# Side-chain swaps in a nanobody against a Rathayibacter glyoxalase

The starting design was a 116-residue nanobody (VHH), modelled against strands of a Rathayibacter glyoxalase and the loops and helical residues beside them. All structures and binding outcomes described here came from computation, not measurement.

Target sequence: MAVDSIFVNLPVTDLGRSTAFYTALGWSVNPLFSNEDAACIVASEHVYAMLLVHPFFSTFTSKTIIDAKDEVQALFALSVGSREEVDQLLKRGLEAGGAEPVPVQDLGFMYSRDLEDPDGHIWEFLHMDPAAAEAGPPAS

Starting nanobody: QLQLVESGGGLVQAGGSMRLSCAASGSISTSNMGWHRQAPGKQRELVAAILFYMLHYDDSVKGRFTISRDNTKNTVYLQMNSLKVEDTAVYYCARYRGTDNEVDYWGQGTQVTVSS

Backbone model:
Amino acid sequence: MAVDSIFVNLPVTDLGRSTAFYTALGWSVNPLFSNEDAACIVASEHVYAMLLVHPFFSTFTSKTIIDAKDEVQALFALSVGSREEVDQLLKRGLEAGGAEPVPVQDLGFMYSRDLEDPDGHIWEFLHMDPAAAEAGPPAS
Amino acid sequence: QLQLVESGGGLVQAGGSMRLSCAASGSISTSNMGWHRQAPGKQRELVAAILFYMLHYDDSVKGRFTISRDNTKNTVYLQMNSLKVEDTAVYYCARYRGTDNEVDYWGQGTQVTVSS
């Protein structure tokens, strides 16, 4: 059975702030699955960010929610269609109050930039050069 | 191309129960799926929707209807309890496009008739 979609559950301290941040990236809100405790953010047809206030997030786990400004659980990498789209996402994210925690990486075959959201969760936006991707990465 | 086929409709007495099924021709495991209904002379309206673990119900059916999904059978269900005459309608299965929440595939519909 093939994997079809991803739903990234992200604990957030201020649902309105986080919802505004992600909509500023150009992602949409699905209002049918959003309320005062959760926002369903649609990045693309099969890619969702589910923003959950901490009390609601805690109903799904007995583990401690980390403070993402000081600790990291994961880095989420998303491919996009061009270098320009990577840059546009970073521009929108930075204007909306995010941060860029590491320098841009341009490896020729791949161009990537990291965006930190208001809670400290990190998205890596990357573009693979179609010609270089077909040839494969160079030996390191 | 996805096909959606509803079944399980029919005639039921008020206060009764009925389960509708929507069989999909392909995987719906993470799809945004829903049930709509259309009573005579009315517009088609959302009844219930399911996305991942999240459920949505129209206020008129909360507590009486339950939407669920069996991903191994590619089937969405609508369990309808405490049926009322105003629940009489053609019920349609739908899949929503994930990016804009518009329906991109409709089923053919199944008639539910609730008699007093």

Residues are numbered sequentially along each chain, not by an antibody scheme. In the binder's CDR2 loop, Leu51, Phe52 and Met54 together covered target Phe7, Phe33, Tyr48 and Met50, while Tyr53 hydrogen-bonded to target Asn9. CDR1 lay near the target's N-terminus, and CDR3 reached target Ser44 and Glu45. Each round tested a swap in the parent sequence, meaning the best design up to that point.

## Round 1: Ile50→Phe

Ile50→Phe in CDR2 came out behind in the prediction. The isoleucine had only grazed target Phe33, and the variant could not be placed reliably on the target. The larger ring may have disturbed the loop, though so light a contact explained little.

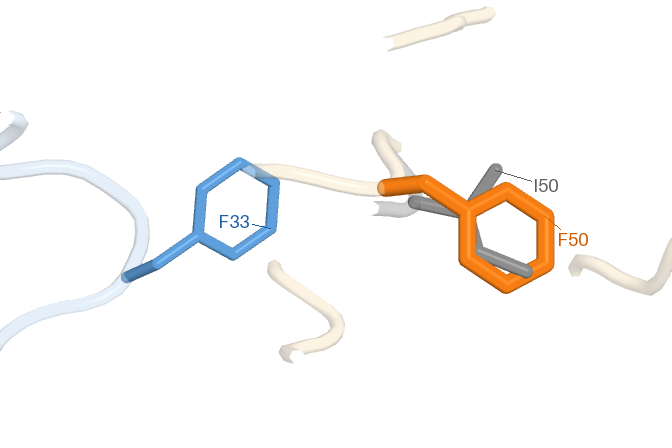
Ile50→Phe overlaid on the parent pose near target Phe33, with the old side chain gray, the new one orange and target residues blue. Throughout, dashed lines are the polar contacts of just the one model drawn; the discussion ignores those that don't recur across predictions.

## Round 2: Met54→Phe

Computed binding went down with Met54→Phe in CDR2. Methionine had rested against target Phe33 and Met50, whereas the variant had no dependable pose. A rigid ring may not have fitted where a flexible chain did.

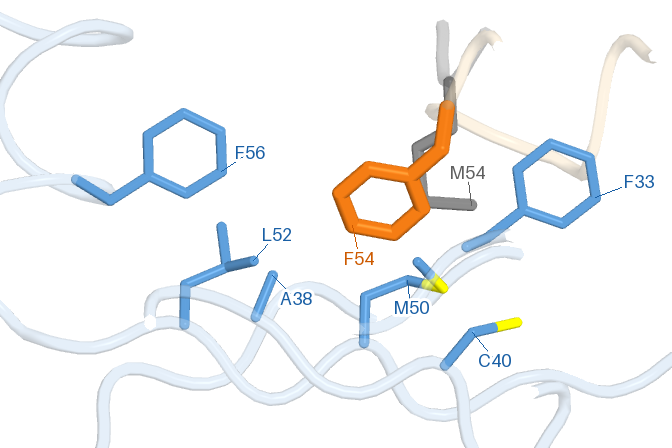
Met54→Phe overlaid on the parent pose, with target Phe33, Ala38, Cys40 and Met50.

## Round 3: Met54→Ser

The predicted effect of Met54→Ser was negative. No convincing complex emerged, and serine was probably too short and polar to replace the packing on target Phe33 and Met50. Both swaps at this position suggested a preference for a pliable, nonpolar chain.

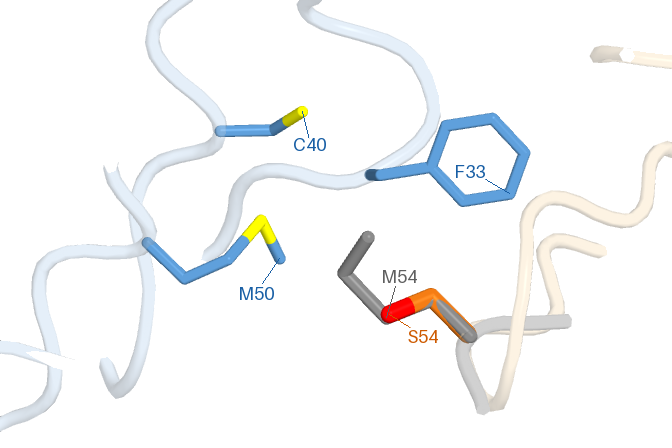
Met54→Ser beside target Phe33, Cys40 and Met50.

## Round 4: Thr30→Gln

With Thr30→Gln in CDR1, the nanobody was expected to be a weaker binder. Threonine had hydrogen-bonded to target Asp4 and Ser5 and touched target Phe7. The variant's position was uncertain, but glutamine's longer reach may have carried its polar group past those partners.

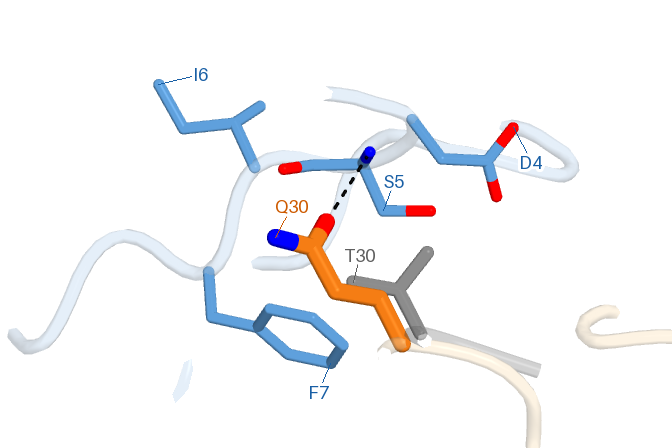
Thr30→Gln with target Asp4, Ser5, Ile6 and Phe7.

## Round 5: His56→Trp

His56→Trp in CDR2 was predicted to destabilize the complex. Histidine had leaned on target Leu32 and hydrogen-bonded to its backbone. Tryptophan gave no trustworthy pose, perhaps because its double ring crowded that target loop.

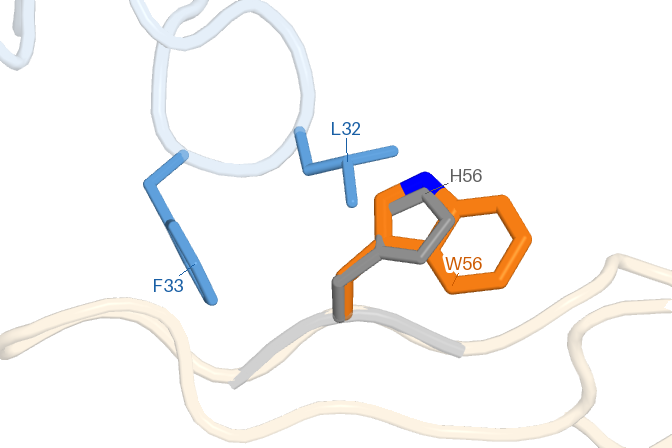
His56→Trp overlaid on the parent pose beside target Leu32 and Phe33.

## Round 6: Thr99→Trp

In CDR3, Thr99→Trp lowered computed binding. Threonine had sat against target Ser44 and Glu45, with a backbone hydrogen bond to target Ser28. The variant's placement was unresolved, and a bulky aromatic may have suited this polar edge poorly.

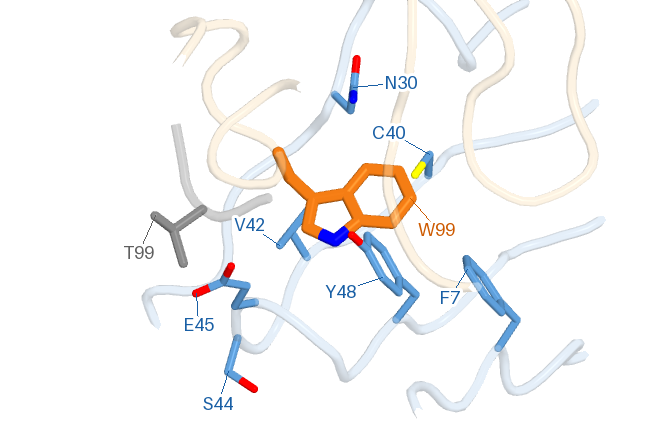
Thr99→Trp overlaid on the parent pose, with target Val42, Ser44, Glu45 and Tyr48.

## Round 7: Phe52→Pro

The CDR2 swap Phe52→Pro fell behind the parent sequence in the prediction. Phenylalanine had packed against target Phe7, and no clear arrangement emerged with proline. Because proline restricts the backbone and lacks an amide hydrogen, it may have distorted the loop.

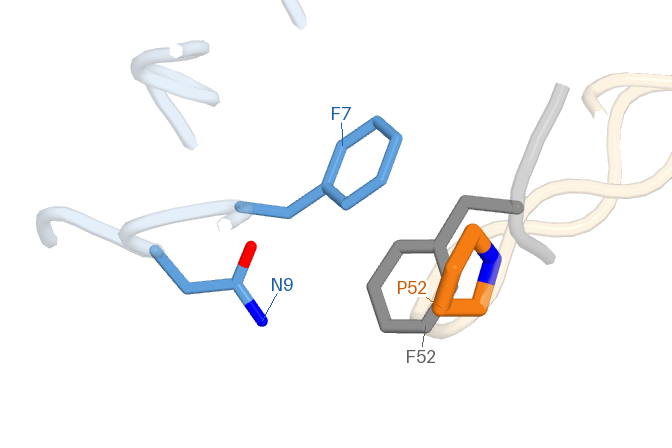
Phe52→Pro near target Phe7 and Asn9.

## Round 8: Ser29→Asp

Ser29→Asp in CDR1 had a negative predicted effect. Serine had made no lasting contact with the target, and the variant lacked a reliable pose, so contacts did not explain the result. Repulsion from target Asp4 was one possibility.

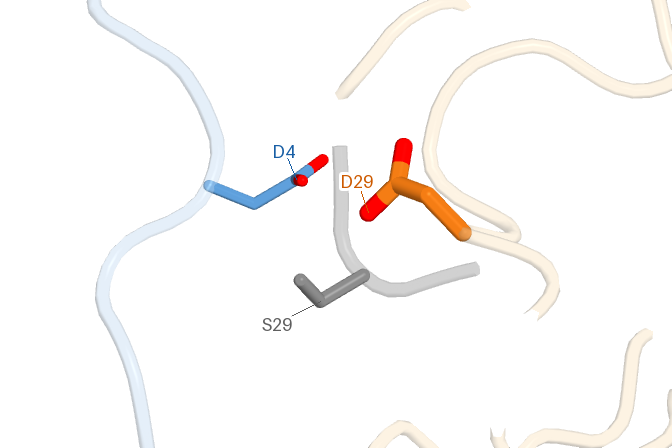
Ser29→Asp overlaid on the parent pose near target Asp4.

## Round 9: Tyr53→Phe

Tyr53→Phe in CDR2 was expected to give a weaker binder. Tyrosine had hydrogen-bonded to target Asn9 and touched target Phe60. Without its hydroxyl the complex was poorly defined, suggesting that the polar contact mattered. The starting design remained the parent sequence.

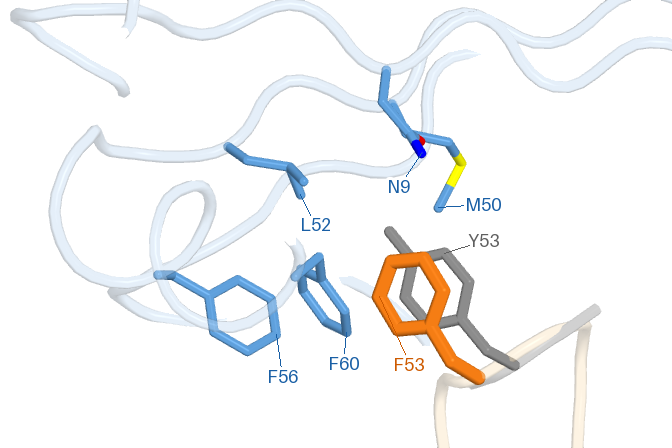
Tyr53→Phe among target Asn9, Met50, Leu52, Phe56 and Phe60.

## Round 10: Asn32→Ala

Computed binding went up with Asn32→Ala in CDR1, and the swap was carried forward. Both side chains touched target Phe33, but a methyl group plausibly suited that ring better than an amide, which is costly to remove from water.

Elsewhere, binder Tyr53 gained packing on target Met50, binder Met54 traded target Met50 for Ala38, and binder Gly98 formed a backbone hydrogen bond to target Tyr48. Target Leu32 lost its contact with binder Leu46 and its hydrogen bond with binder His56. The benefit may therefore have come partly from a resettling of the interface.

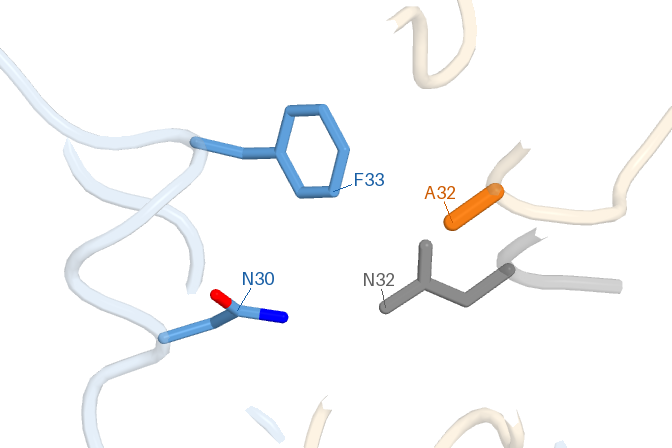
Asn32→Ala beside target Asn30 and Phe33.

## Round 11: Tyr53→Phe

Made in the parent sequence carrying Ala32, Tyr53→Phe again came out behind in the prediction. The ring still packed against target Asn9, Leu52, Phe56 and Phe60, but lost the hydrogen bond to Asn9 and the contact with target Met50. Binder Leu46 and Met54 gained contacts with target Leu32 and Phe56, respectively, which evidently did not compensate. With most ring contacts intact, this round pointed more directly to the hydroxyl.

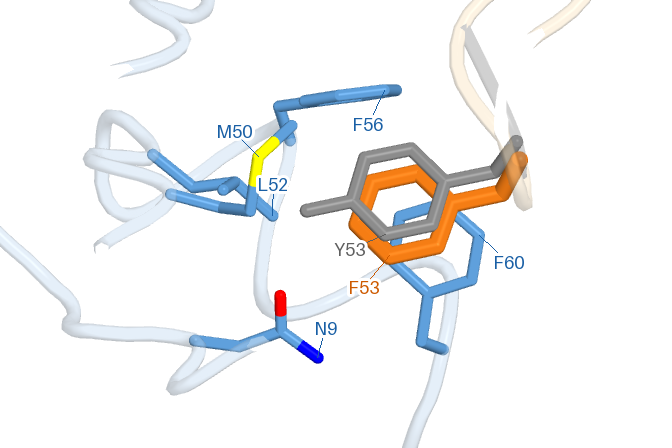
Tyr53→Phe with target Asn9, Met50, Leu52, Phe56 and Phe60.

## Round 12: Ala49→Trp

Ala49→Trp in CDR2 was predicted to destabilize the complex severely. Alanine had already been touching target Phe33, and the variant found no credible fit. There was probably too little room for so large a side chain.

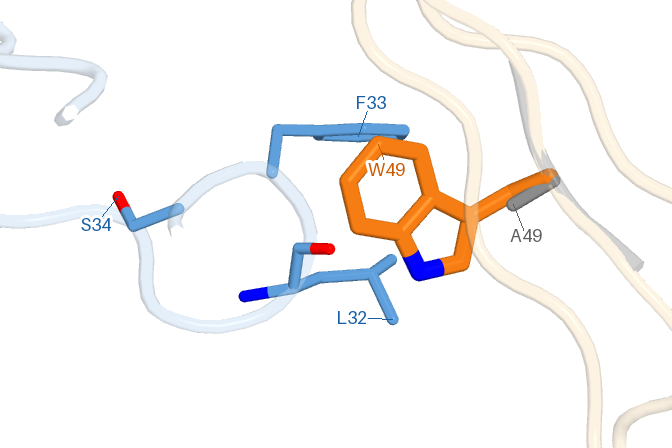
Ala49→Trp overlaid on the parent pose, with target Leu32, Phe33 and Ser34.

## Round 13: Leu51→Asn

Computed binding dropped sharply with Leu51→Asn in CDR2. Leucine had bridged target Phe7 and Phe33, while asparagine left the pose in doubt. The two side chains are similar in shape, so placing a polar amide between aromatic rings was the likely cost.

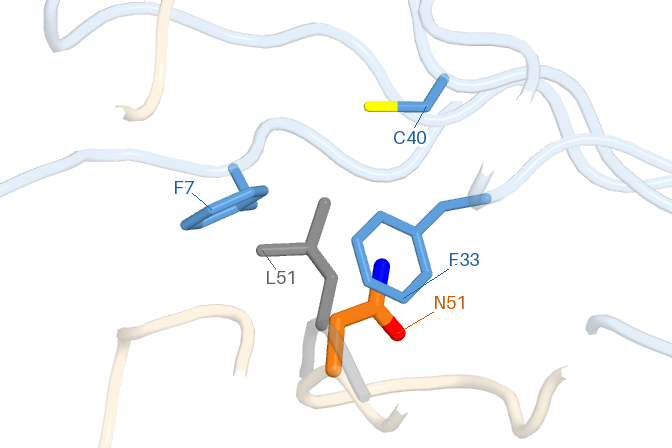
Leu51→Asn near target Phe7, Phe33 and Cys40.

## Round 14: Phe52→Leu

Phe52→Leu came out ahead in the prediction and joined Ala32 in the parent sequence. Leucine lay against target Phe7 just as phenylalanine had, so the contacts did not account for the gain. Read alongside the proline variant, it suggested that this position needed no ring and favored a nonpolar side chain that left the backbone unrestricted.

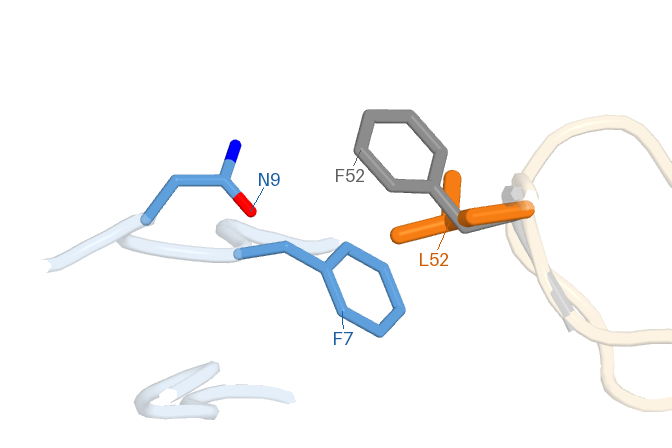
Phe52→Leu beside target Phe7 and Asn9.

## Round 15: Tyr53→Asn

The predicted effect of Tyr53→Asn was strongly negative. Tyrosine had combined its hydrogen bond to target Asn9 with packing on target Met50, Leu52, Phe56 and Phe60; the variant could not be positioned with any certainty. Although the parent sequences differed, the steeper fall than with phenylalanine suggested that the ring mattered as well as the hydroxyl.

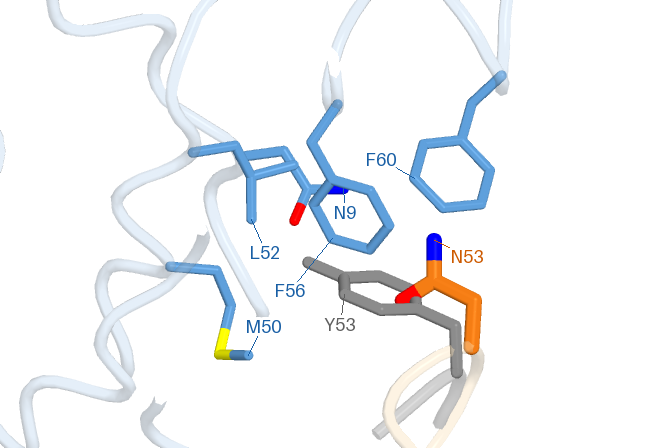
Tyr53→Asn among target Asn9, Met50, Leu52, Phe56 and Phe60.

## Round 16: Gly98→Ile

Gly98→Ile in CDR3 was predicted to stabilize the complex and was kept. Glycine had offered only a backbone hydrogen bond to target Tyr48. Isoleucine packed against target Phe7 and Tyr48, and its backbone bonded to target Asn30 instead. Neighboring binder Thr99 also gained contact with target Val42. The added side chain probably covered aromatic surface that glycine had left exposed.

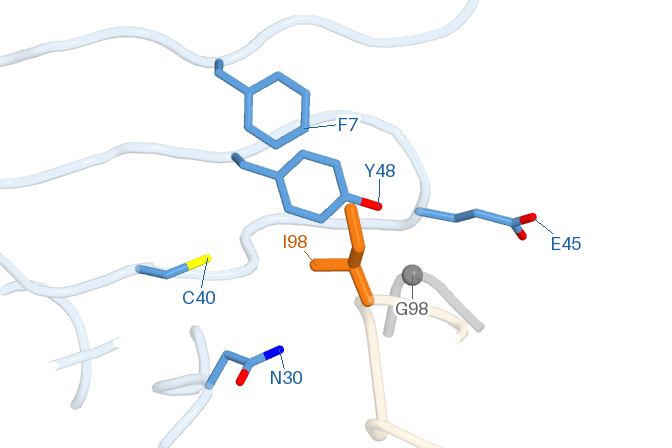
Gly98→Ile with target Phe7, Asn30, Cys40, Glu45 and Tyr48.

## Round 17: Leu51→Ile

Leu51→Ile sent computed binding down, so leucine stayed. Both isomers touched target Phe7 and Phe33, leaving no lost contact to blame. Isoleucine branches nearer the backbone and may have fitted less snugly, while retaining the nonpolar character that asparagine lacked.

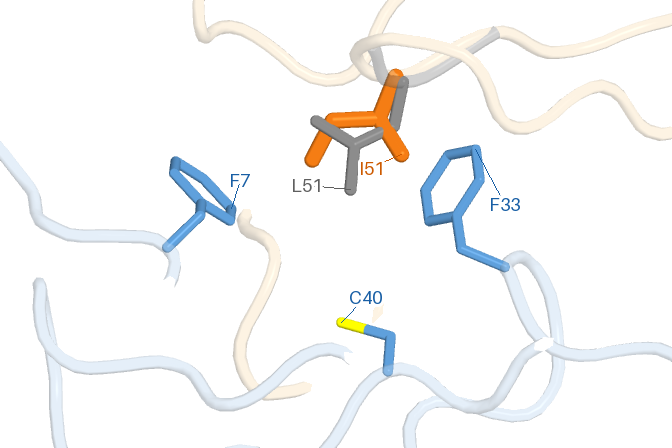
Leu51→Ile near target Phe7, Phe33 and Cys40.

## The resulting design and the target's preferences

The best design carried Asn32→Ala, Phe52→Leu and Gly98→Ile. It came out far ahead of the starting design in the prediction, and its interface was modelled with confidence.

Final nanobody: QLQLVESGGGLVQAGGSMRLSCAASGSISTSAMGWHRQAPGKQRELVAAILLYMLHYDDSVKGRFTISRDNTKNTVYLQMNSLKVEDTAVYYCARYRITDNEVDYWGQGTQVTVSS

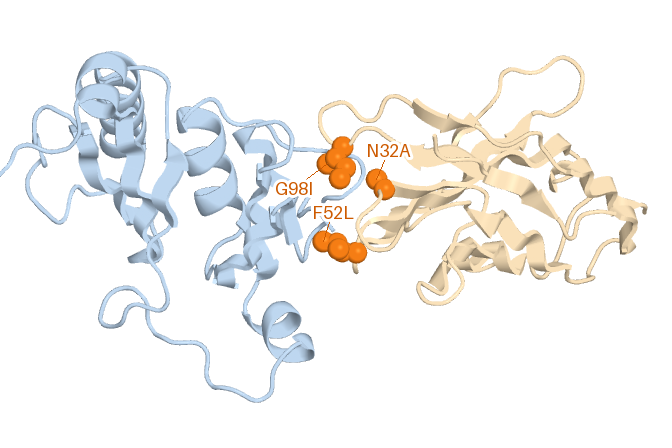
The whole final complex, with the target pale blue, the binder pale orange and the side chains changed from the start as orange spheres.

The predictions favored small or medium nonpolar side chains around the target's aromatic residues. Binder Leu51 spanned target Phe7 and Phe33, binder Ala32 and Ala49 fitted against Phe33, and binder Leu52 and Ile98 covered Phe7. At binder position 53 they favored tyrosine, whose ring met the helical target residues Phe56 and Phe60 while its hydroxyl reached target Asn9. Around this core, the binder's flexible Met54 and its Thr30, His56 and Thr99 were preferred to the few alternatives tried.

The largest predicted penalties came from bulk at binder position 49 and a short polar amide at 51 or 53. The predictions also argued against larger side chains at binder positions 30, 50, 56 and 99, phenylalanine or serine at 54, proline at 52, isoleucine at 51, aspartate at 29, and loss of the Tyr53 hydroxyl.